Designing a nanobody against an Actinomycetes tail terminator

The target is a tail terminator protein from Actinomycetes: MNLAAVMDEVGSKLEKVPGLRVRAYNADSVAPPAAIVLLPEEITYDETYARGSDSMTLIVDVLVGKASDRASRTTLAEYADGSGVKSIKRTVDNSDSNRYRSCDTVTVRKCEFPVASMGGIEYLMASFHVDITGPGA

The starting nanobody, numbered sequentially along its chain: EVQLVESGGGLVQAGESLRLSCAASGSSAPIITMGWYRQPPGKQREGVAAIYSFGLKFYAESVKGRFAISKANAKNTVYLQMNSLRPEDTAVYYCKVRTTEAIYWGQGTQVTVSS

Structure prediction before any mutation:
């Protein structure tokens, strides 16, 4: 399973979410609403032989906007919903109509809502745990 | 290549405070996040707090309002101020640094909170 290709393909799916900016940050700034696809903490290799199945959990952090903005609360709920045009899970999960070239299965299993702040201002954030399986090397 | 040096752990009583620090050194790709995970006795490692390079801080709900993360950019150092400590905060605390290329873990520092 090619980690970089999988991360890029997840990013491409996220780009289809209306209003969501993928990788809209640099060392000093971020442009919400922003999705950030992070390296997994580990990759689990099934086999020592050439054709095993690999698995990993990607983290997708979504910085929605300032907590004081009423639109931010609505948008957070839309991103976290299991369905709808802005649903991260619906947009990212693989299905017959949403296939991946770089891996076999993609499932958003968990969404957390960490307490977030920047410059002393509270922000709304969702952290998605994306379970991925794919062919071994 | 990145080496992490943690310090600041120890034994304290409930209600007291501790400050953890972690210094990152070595040649590496740009840092994306720095933060802290903890492993309570007999339990899985869990996220505590992290800070993005652009300044966004985030916390687990269980430490909200009690812990504060900060960084000193010139030193590639992250700090965790832990206030109002409770016995359930007892764990080995691990520094974690995520770069554009890899994730690095510290060796851990023990924090023990007695009742």
């Amino acid at each position: 399973m090619n980690l970089a290709a999988v991360m890029d393909e997840v990013g491409s799916k996220l780009e289809k979410v209306p209003g969501l900016r993928v990788r809209a940050y640099n060392a000093d700034s971020v442009a919400p609403p922003a999705a950030i696809v992070l390296l997994p903490e580990e990759i689990t290799y099934d086999e020592t032989y050439a054709r095993g199945s690999d698995s990993m959990t990607l983290i997708v952090d979504v910085l929605v906007g300032k907590a004081s903005d009423r639109a931010s609360r609505t948008t957070l709920a839309e991103y976290a919903d299991g369905s709808g045009v802005k649903s991260i899970k619906r947009t990212v999960d693989n299905s017959d109509s949403n296939r991946y070239r770089s891996c076999d299965t993609v499932t958003v299993r968990k969404c957390e809502f960490p307490v977030a702040s920047m410059g002393g201002i509270e922000y709304l954030m969702a952290s998605f745990h994306v379970d991925i399986t794919g062919p071994g090397a | 290549e990145v080496q992490l040096v943690e310090s600041g752990g120890g034994l304290v009583q409930a209600g007291e405070s501790l400050r953890l620090s972690c210094a990152a050194s070595g040649s590496s790709a740009p840092i994306i996040t720095m933060g802290w995970y903890r492993q309570p006795p007999g339990k899985q490692r869990e996220g505590v707090a992290a800070i993005y390079s652009f300044g966004l801080k985030f916390y687990a709900e269980s430490v909200k309002g009690r812990f504060a993360i900060s960084k000193a950019n010139a030193k590639n150092t992250v700090y965790l101020q832990m206030n109002s400590l409770r016995p359930e905060d007892t764990a080995v605390y691990y520094c974690k640094v995520r770069t554009t290329e890899a994730i690095y873990w510290g060796q851990g520092t023990q924090v023990t909170v007695s009742s």

All structures and binding outcomes here are computed predictions, not experimental measurements.

The first candidate gives the nanobody isoleucine in place of Leu56, tryptophan in place of Phe58 and leucine in place of Ala102. Predicted binding is greatly reduced, with no reliable placement on the target. In CDR2, Leu56 originally rests against target Leu63, Ser117, Met118 and Tyr123, and Phe58 against target Pro114, Ala116 and Met125. Both mutations are hydrophobic, so shape may be the problem.

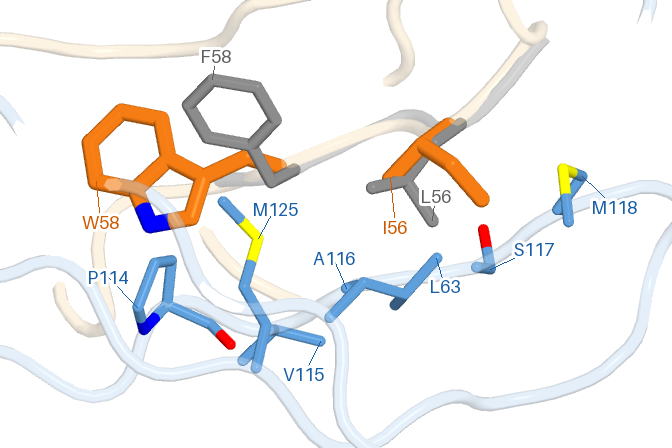
Isoleucine 56 and tryptophan 58, overlaid on the earlier pose near target Leu63, Met118 and Met125, with old side chains gray, new ones orange and target residues blue. The close-ups each come from a single predicted structure, whose polar contacts are dashed; the text counts only contacts that most of the models share.

Next come phenylalanine in place of Tyr52, arginine in place of Phe58 and threonine in place of Ile103. The modelled interaction gets weaker. Without its hydroxyl, residue 52 cannot hydrogen-bond to target Asp61, and it shifts from target Ile36 to Leu38. Arg58 forms a salt bridge with Asp61, while Thr103 loses hold of target Leu39. A new salt bridge need not mean a net gain.

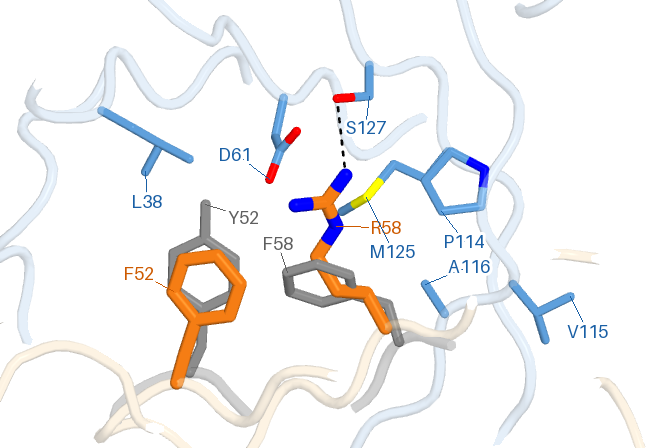
Arginine 58 and phenylalanine 52 near target Leu38, Asp61 and Met125.

With phenylalanine in place of Ile32, leucine in place of Lys57 and glycine in place of Arg98, predicted binding falls sharply and the pose becomes uncertain. Arg98, in CDR3, had leaned on target Leu38 and hydrogen-bonded to the Leu39 backbone. Glycine has no side chain to cover that surface, a plausible cause.

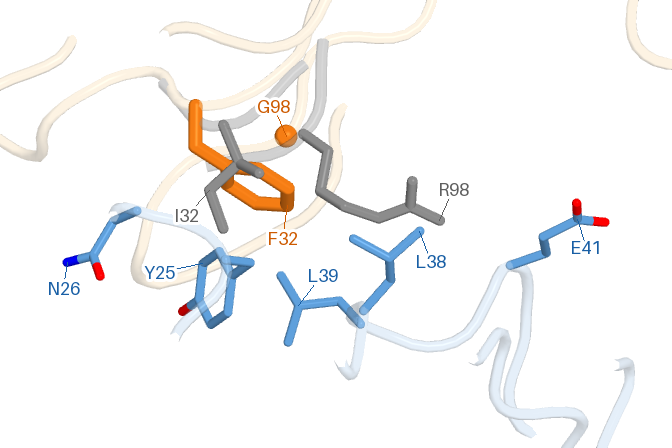
Phenylalanine 32 and glycine 98 near target Tyr25, Leu38 and Leu39.

Methionine in place of Tyr52 and isoleucine in place of Thr100 are computed to be very unfavorable, leaving no dependable complex. Thr100 only grazed target Leu39, so suspicion falls on position 52, where methionine offers neither a ring for target Ile36 nor a hydroxyl for Asp61.

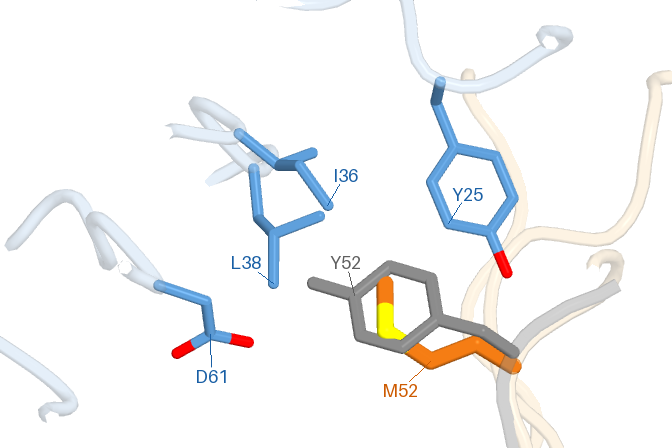
Methionine 52 near target Ile36, Leu38 and Asp61.

A candidate with phenylalanine in place of both Ser53 and Ala102 is predicted to bind more weakly. Phe53 reaches target Val30 but gives up serine's hydrogen bond to the target Ala27 backbone, and Phe102 adds almost no contact. The nanobody's Tyr37 also loses its hydrogen bond to target Glu41, so the extra bulk may unsettle the fit.

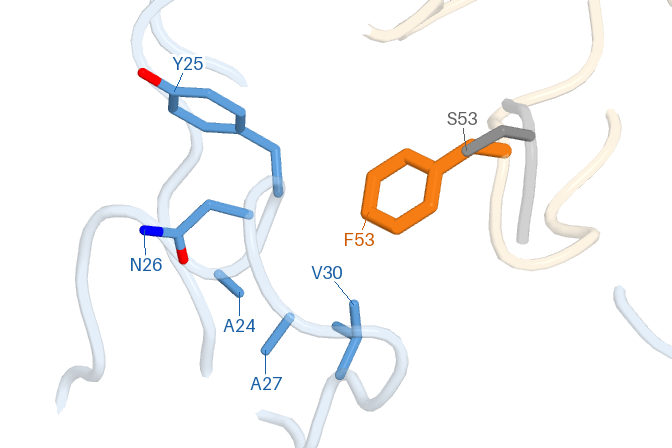
Phenylalanine 53 near target Tyr25, Ala27 and Val30.

The next mutations are glutamate in place of Lys57, tryptophan in place of Arg98 and alanine in place of Ile103. Predicted binding is improved, and all three enter the running best. Trp98 keeps the hydrogen bond to target Leu39 and now covers both Leu38 and Leu39, a hydrophobic patch suited to its broad ring. Residue 57 bonds to target Ser117 backbone to backbone, so that link survives the charge reversal. These may outweigh Ala103's lighter contact and the lost salt bridge between nanobody Lys96 and target Glu41.

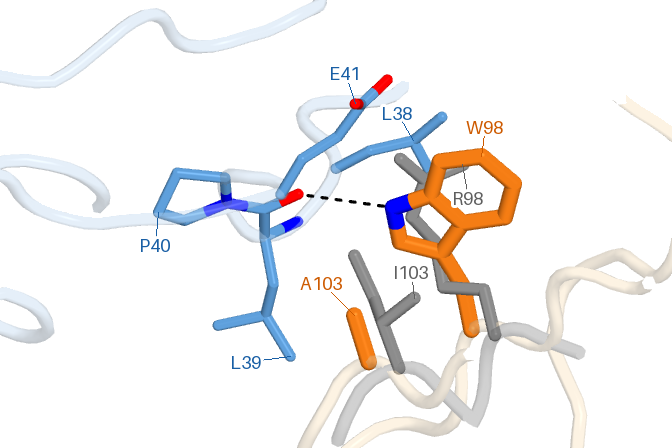
Tryptophan 98 and alanine 103 near target Leu38, Leu39 and Glu41.

On this new base, isoleucine in place of Phe54, lysine in place of Glu57 and tyrosine in place of Trp98 make the modelled interaction much weaker, with no trustworthy pose. Phe54 had nestled among target Tyr25, Ser29, Val30, Ile36 and Met118. Lysine was tolerated at 57 in the starting design, which points toward the loss of either aromatic side chain.

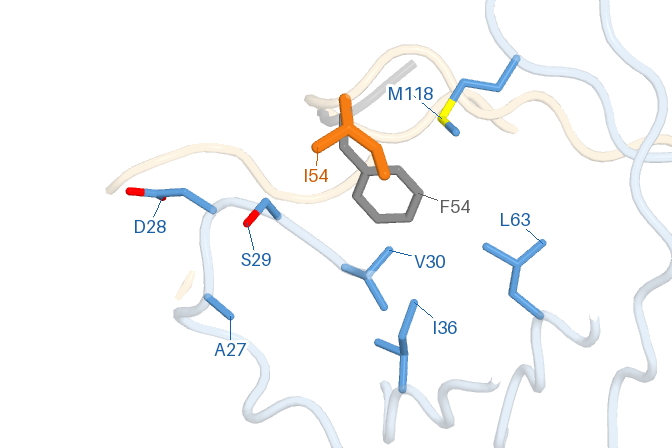
Isoleucine 54 near target Ser29, Val30, Ile36 and Met118.

Isoleucine in place of Phe54 returns, alongside asparagine in place of Thr99 and valine in place of Ala103. Predicted binding drops steeply, and the nanobody finds no settled position. Residues 99 and 103 had only skimmed the target, which suggests that branched isoleucine cannot substitute for the flat ring at 54.

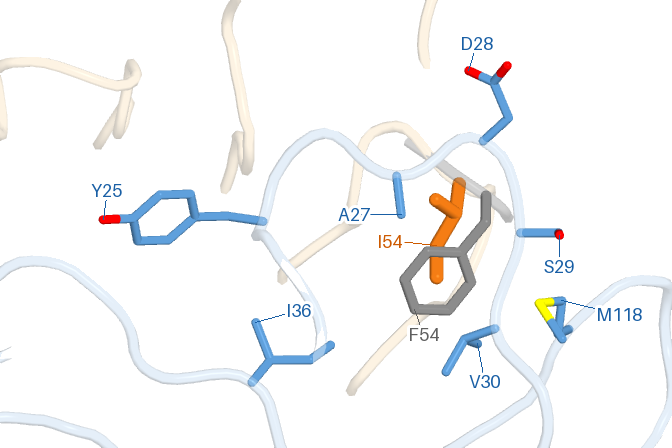
Isoleucine 54 near target Tyr25, Val30 and Ile36.

Proline in place of Leu56, lysine in place of Glu57 and tryptophan in place of Tyr59 are computed to be strongly unfavorable, giving no credible docking. Residues 57 and 59 had paired with the backbone of target Ser117 and Val115, like adjacent strands. Proline could distort that pairing while removing leucine's hydrophobic contacts.

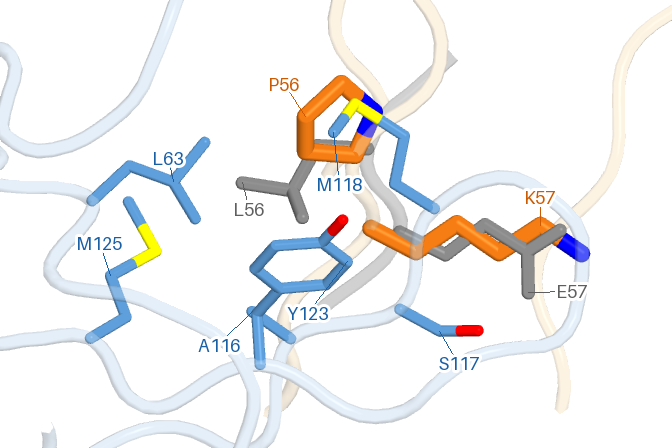
Proline 56 and lysine 57 near target Leu63, Ser117 and Met118.

Another candidate has glycine in place of Tyr52, tyrosine in place of Gly55 and isoleucine in place of Thr100. It is predicted to bind far more weakly, and its position is unresolved. Glycine removes the side chain that engaged target Ile36 and Asp61, while tyrosine may crowd the loop beside target Ser117 and Met118.

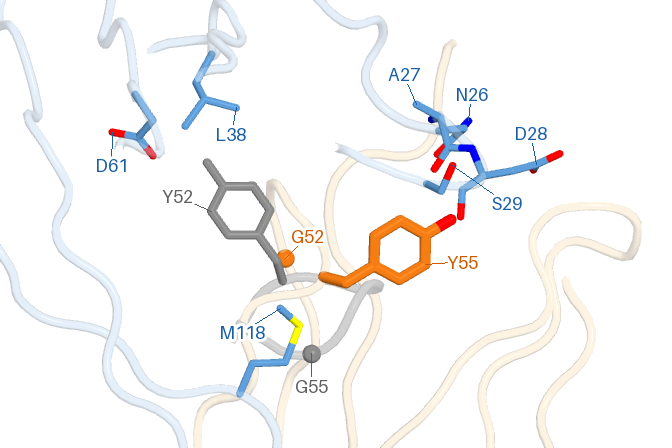
Tyrosine 55 and glycine 52 near target Asp28, Asp61 and Met118.

With isoleucine in place of Leu56 and asparagine in place of Phe58, the modelled interaction weakens greatly and no clear pose emerges. Isoleucine branches closer to the backbone than leucine and may fit poorly against target Leu63 and Met118. Small, polar asparagine is also an unlikely partner for target Pro114 and Met125.

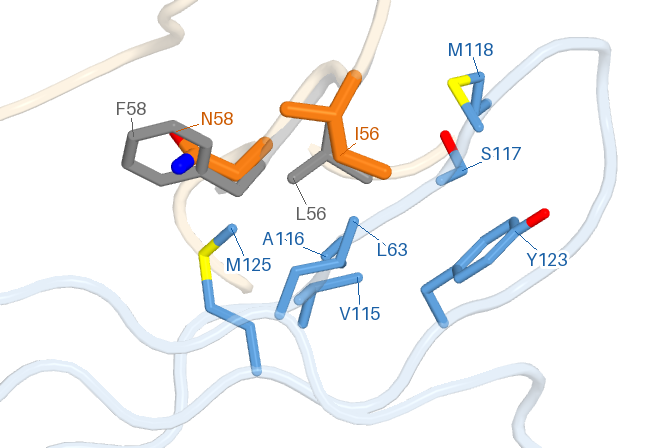
Isoleucine 56 and asparagine 58 near target Leu63, Met118 and Met125.

Threonine in place of Tyr59 and glutamate in place of Thr100 are computed to be favorable, and both join the running best. Thr59 preserves the backbone bond to target Val115, and threonine generally suits strands. Glu100 has no consistent partner, while nanobody Ser53 gains contact with target Ala27. These small changes do not clearly explain the improvement.

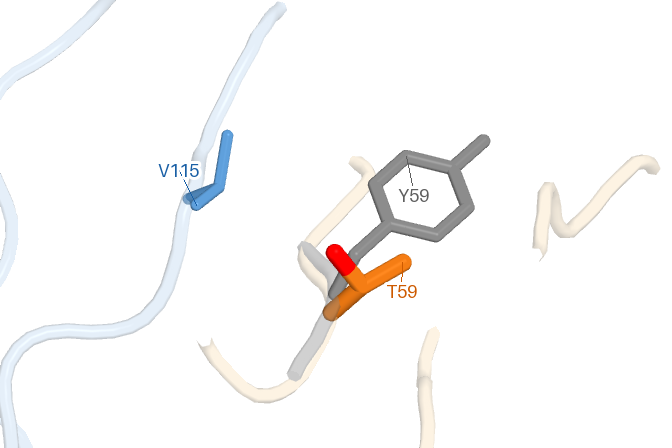
Threonine 59 beside target Val115.

Then come tyrosine in place of Phe54, tyrosine in place of Lys96 and glutamine in place of Ala102. Predicted binding is much reduced, without a convincing complex. Phe54's niche around target Val30 and Ile36 may have no room for a hydroxyl, but replacing Lys96, which hydrogen-bonded to the target Glu41 backbone, could also be responsible.

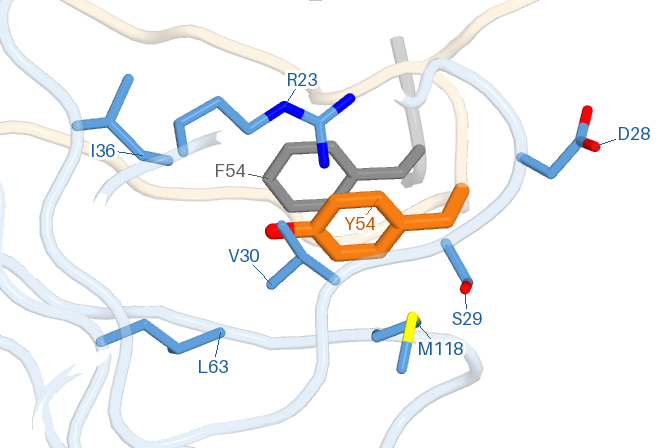
Tyrosine 54 near target Ser29, Val30 and Ile36.

Alanine in place of Ser53, valine in place of Gly55 and leucine in place of Phe58 leave the modelled interaction far weaker. Val55 meets target Met118, but Leu58 retains only target Ala116 and Met125, losing Pro114. Nanobody Phe54 also loses target Tyr25 and its backbone bond to Ala27, suggesting that mutating its neighbours displaces the loop.

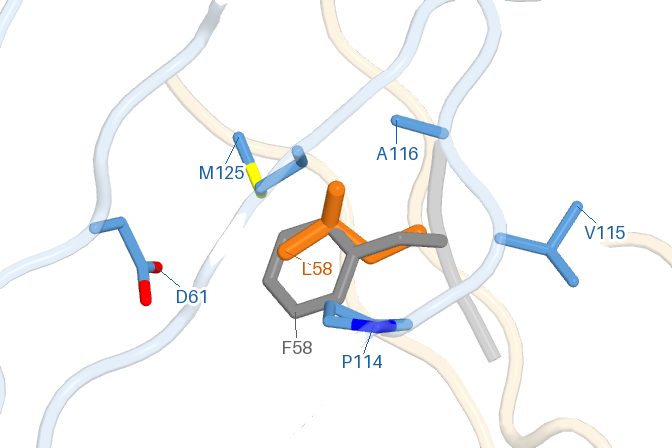
Leucine 58 near target Pro114, Ala116 and Met125.

A candidate with methionine in place of Phe54 and histidine in place of Thr99 is predicted to bind much more weakly, with no well-defined placement. Thr99 hardly met the target. The likelier cause is that flexible methionine cannot reproduce the ring's broad contact with target Tyr25, Asp28, Ser29 and Val30.

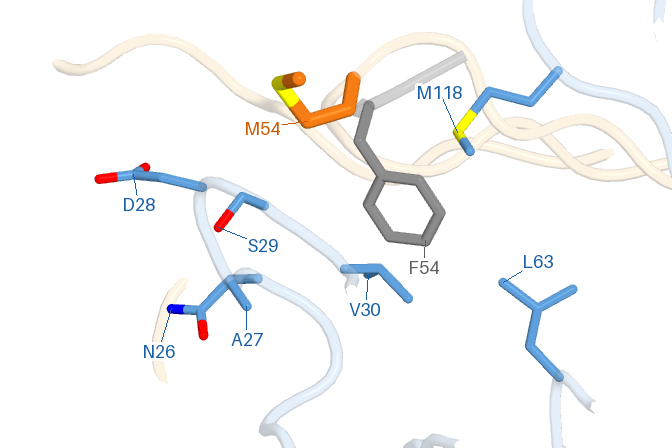
Methionine 54 near target Asp28, Ser29 and Val30.

With serine in place of Thr33, histidine in place of Phe58 and glutamate in place of Thr99, the modelled interaction gets stronger, and all three are kept. His58 retains contact with target Pro114, Ala116 and Met125, so a compact ring seems sufficient. Ser33 lets go of target Leu38, which nanobody Ile32 takes up. Glu99 stays peripheral, but its neighbour Glu100 now forms a salt bridge with target Arg23. No single mutation can be credited.

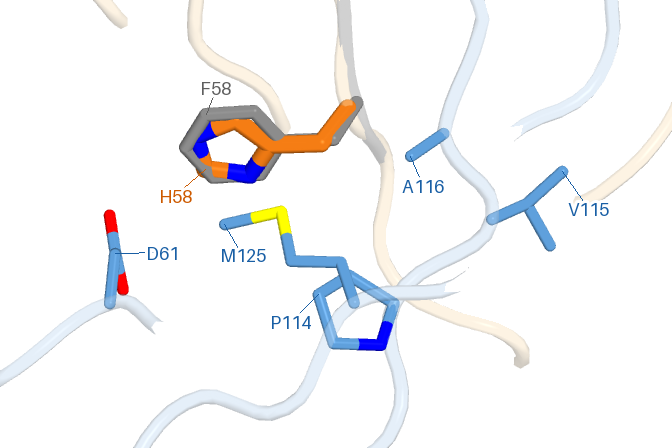
Histidine 58 near target Pro114, Ala116 and Met125.

This is the best design overall, with a confidently modelled interface and far stronger predicted binding than the start: EVQLVESGGGLVQAGESLRLSCAASGSSAPIISMGWYRQPPGKQREGVAAIYSFGLEHTAESVKGRFAISKANAKNTVYLQMNSLRPEDTAVYYCKVWEEEAAYWGQGTQVTVSS

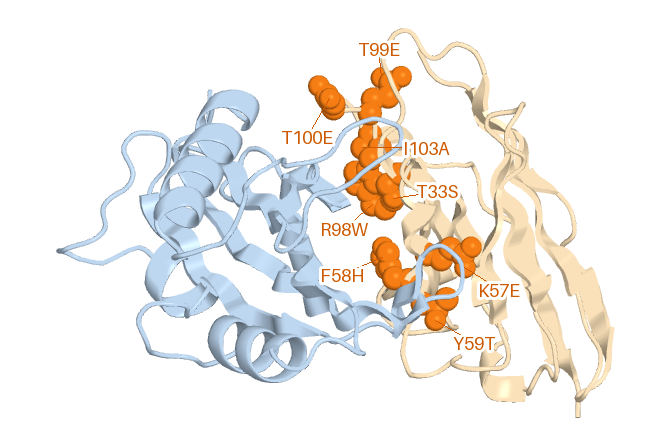
The whole final complex, with the target pale blue, the nanobody pale orange and side chains that differ from the start as orange spheres.

The predictions favor a conserved CDR2 core: Tyr52 with its ring against target Ile36 and its hydroxyl on Asp61, Phe54 against target Tyr25, Val30 and their surroundings, and Leu56 against target Leu63, Met118 and Tyr123. Every candidate that changes one of these has reduced predicted binding, though always alongside other mutations. Position 58 appears to need a compact ring, histidine or phenylalanine, over target Pro114, Ala116 and Met125. Positions 57 and 59 supply backbone hydrogen bonds and accept some side-chain variation.

Outside CDR2, the predictions favor tryptophan at 98 over target Leu38 and Leu39, glutamate at 100 near target Arg23, and framework Tyr37 left against target Glu41. They argue against bulk at 53 and 55, proline or isoleucine at 56, and stripping the side chain from 52 or 98. Hydrophobicity alone seems insufficient on this target, where shape and backbone pairing appear to matter as much.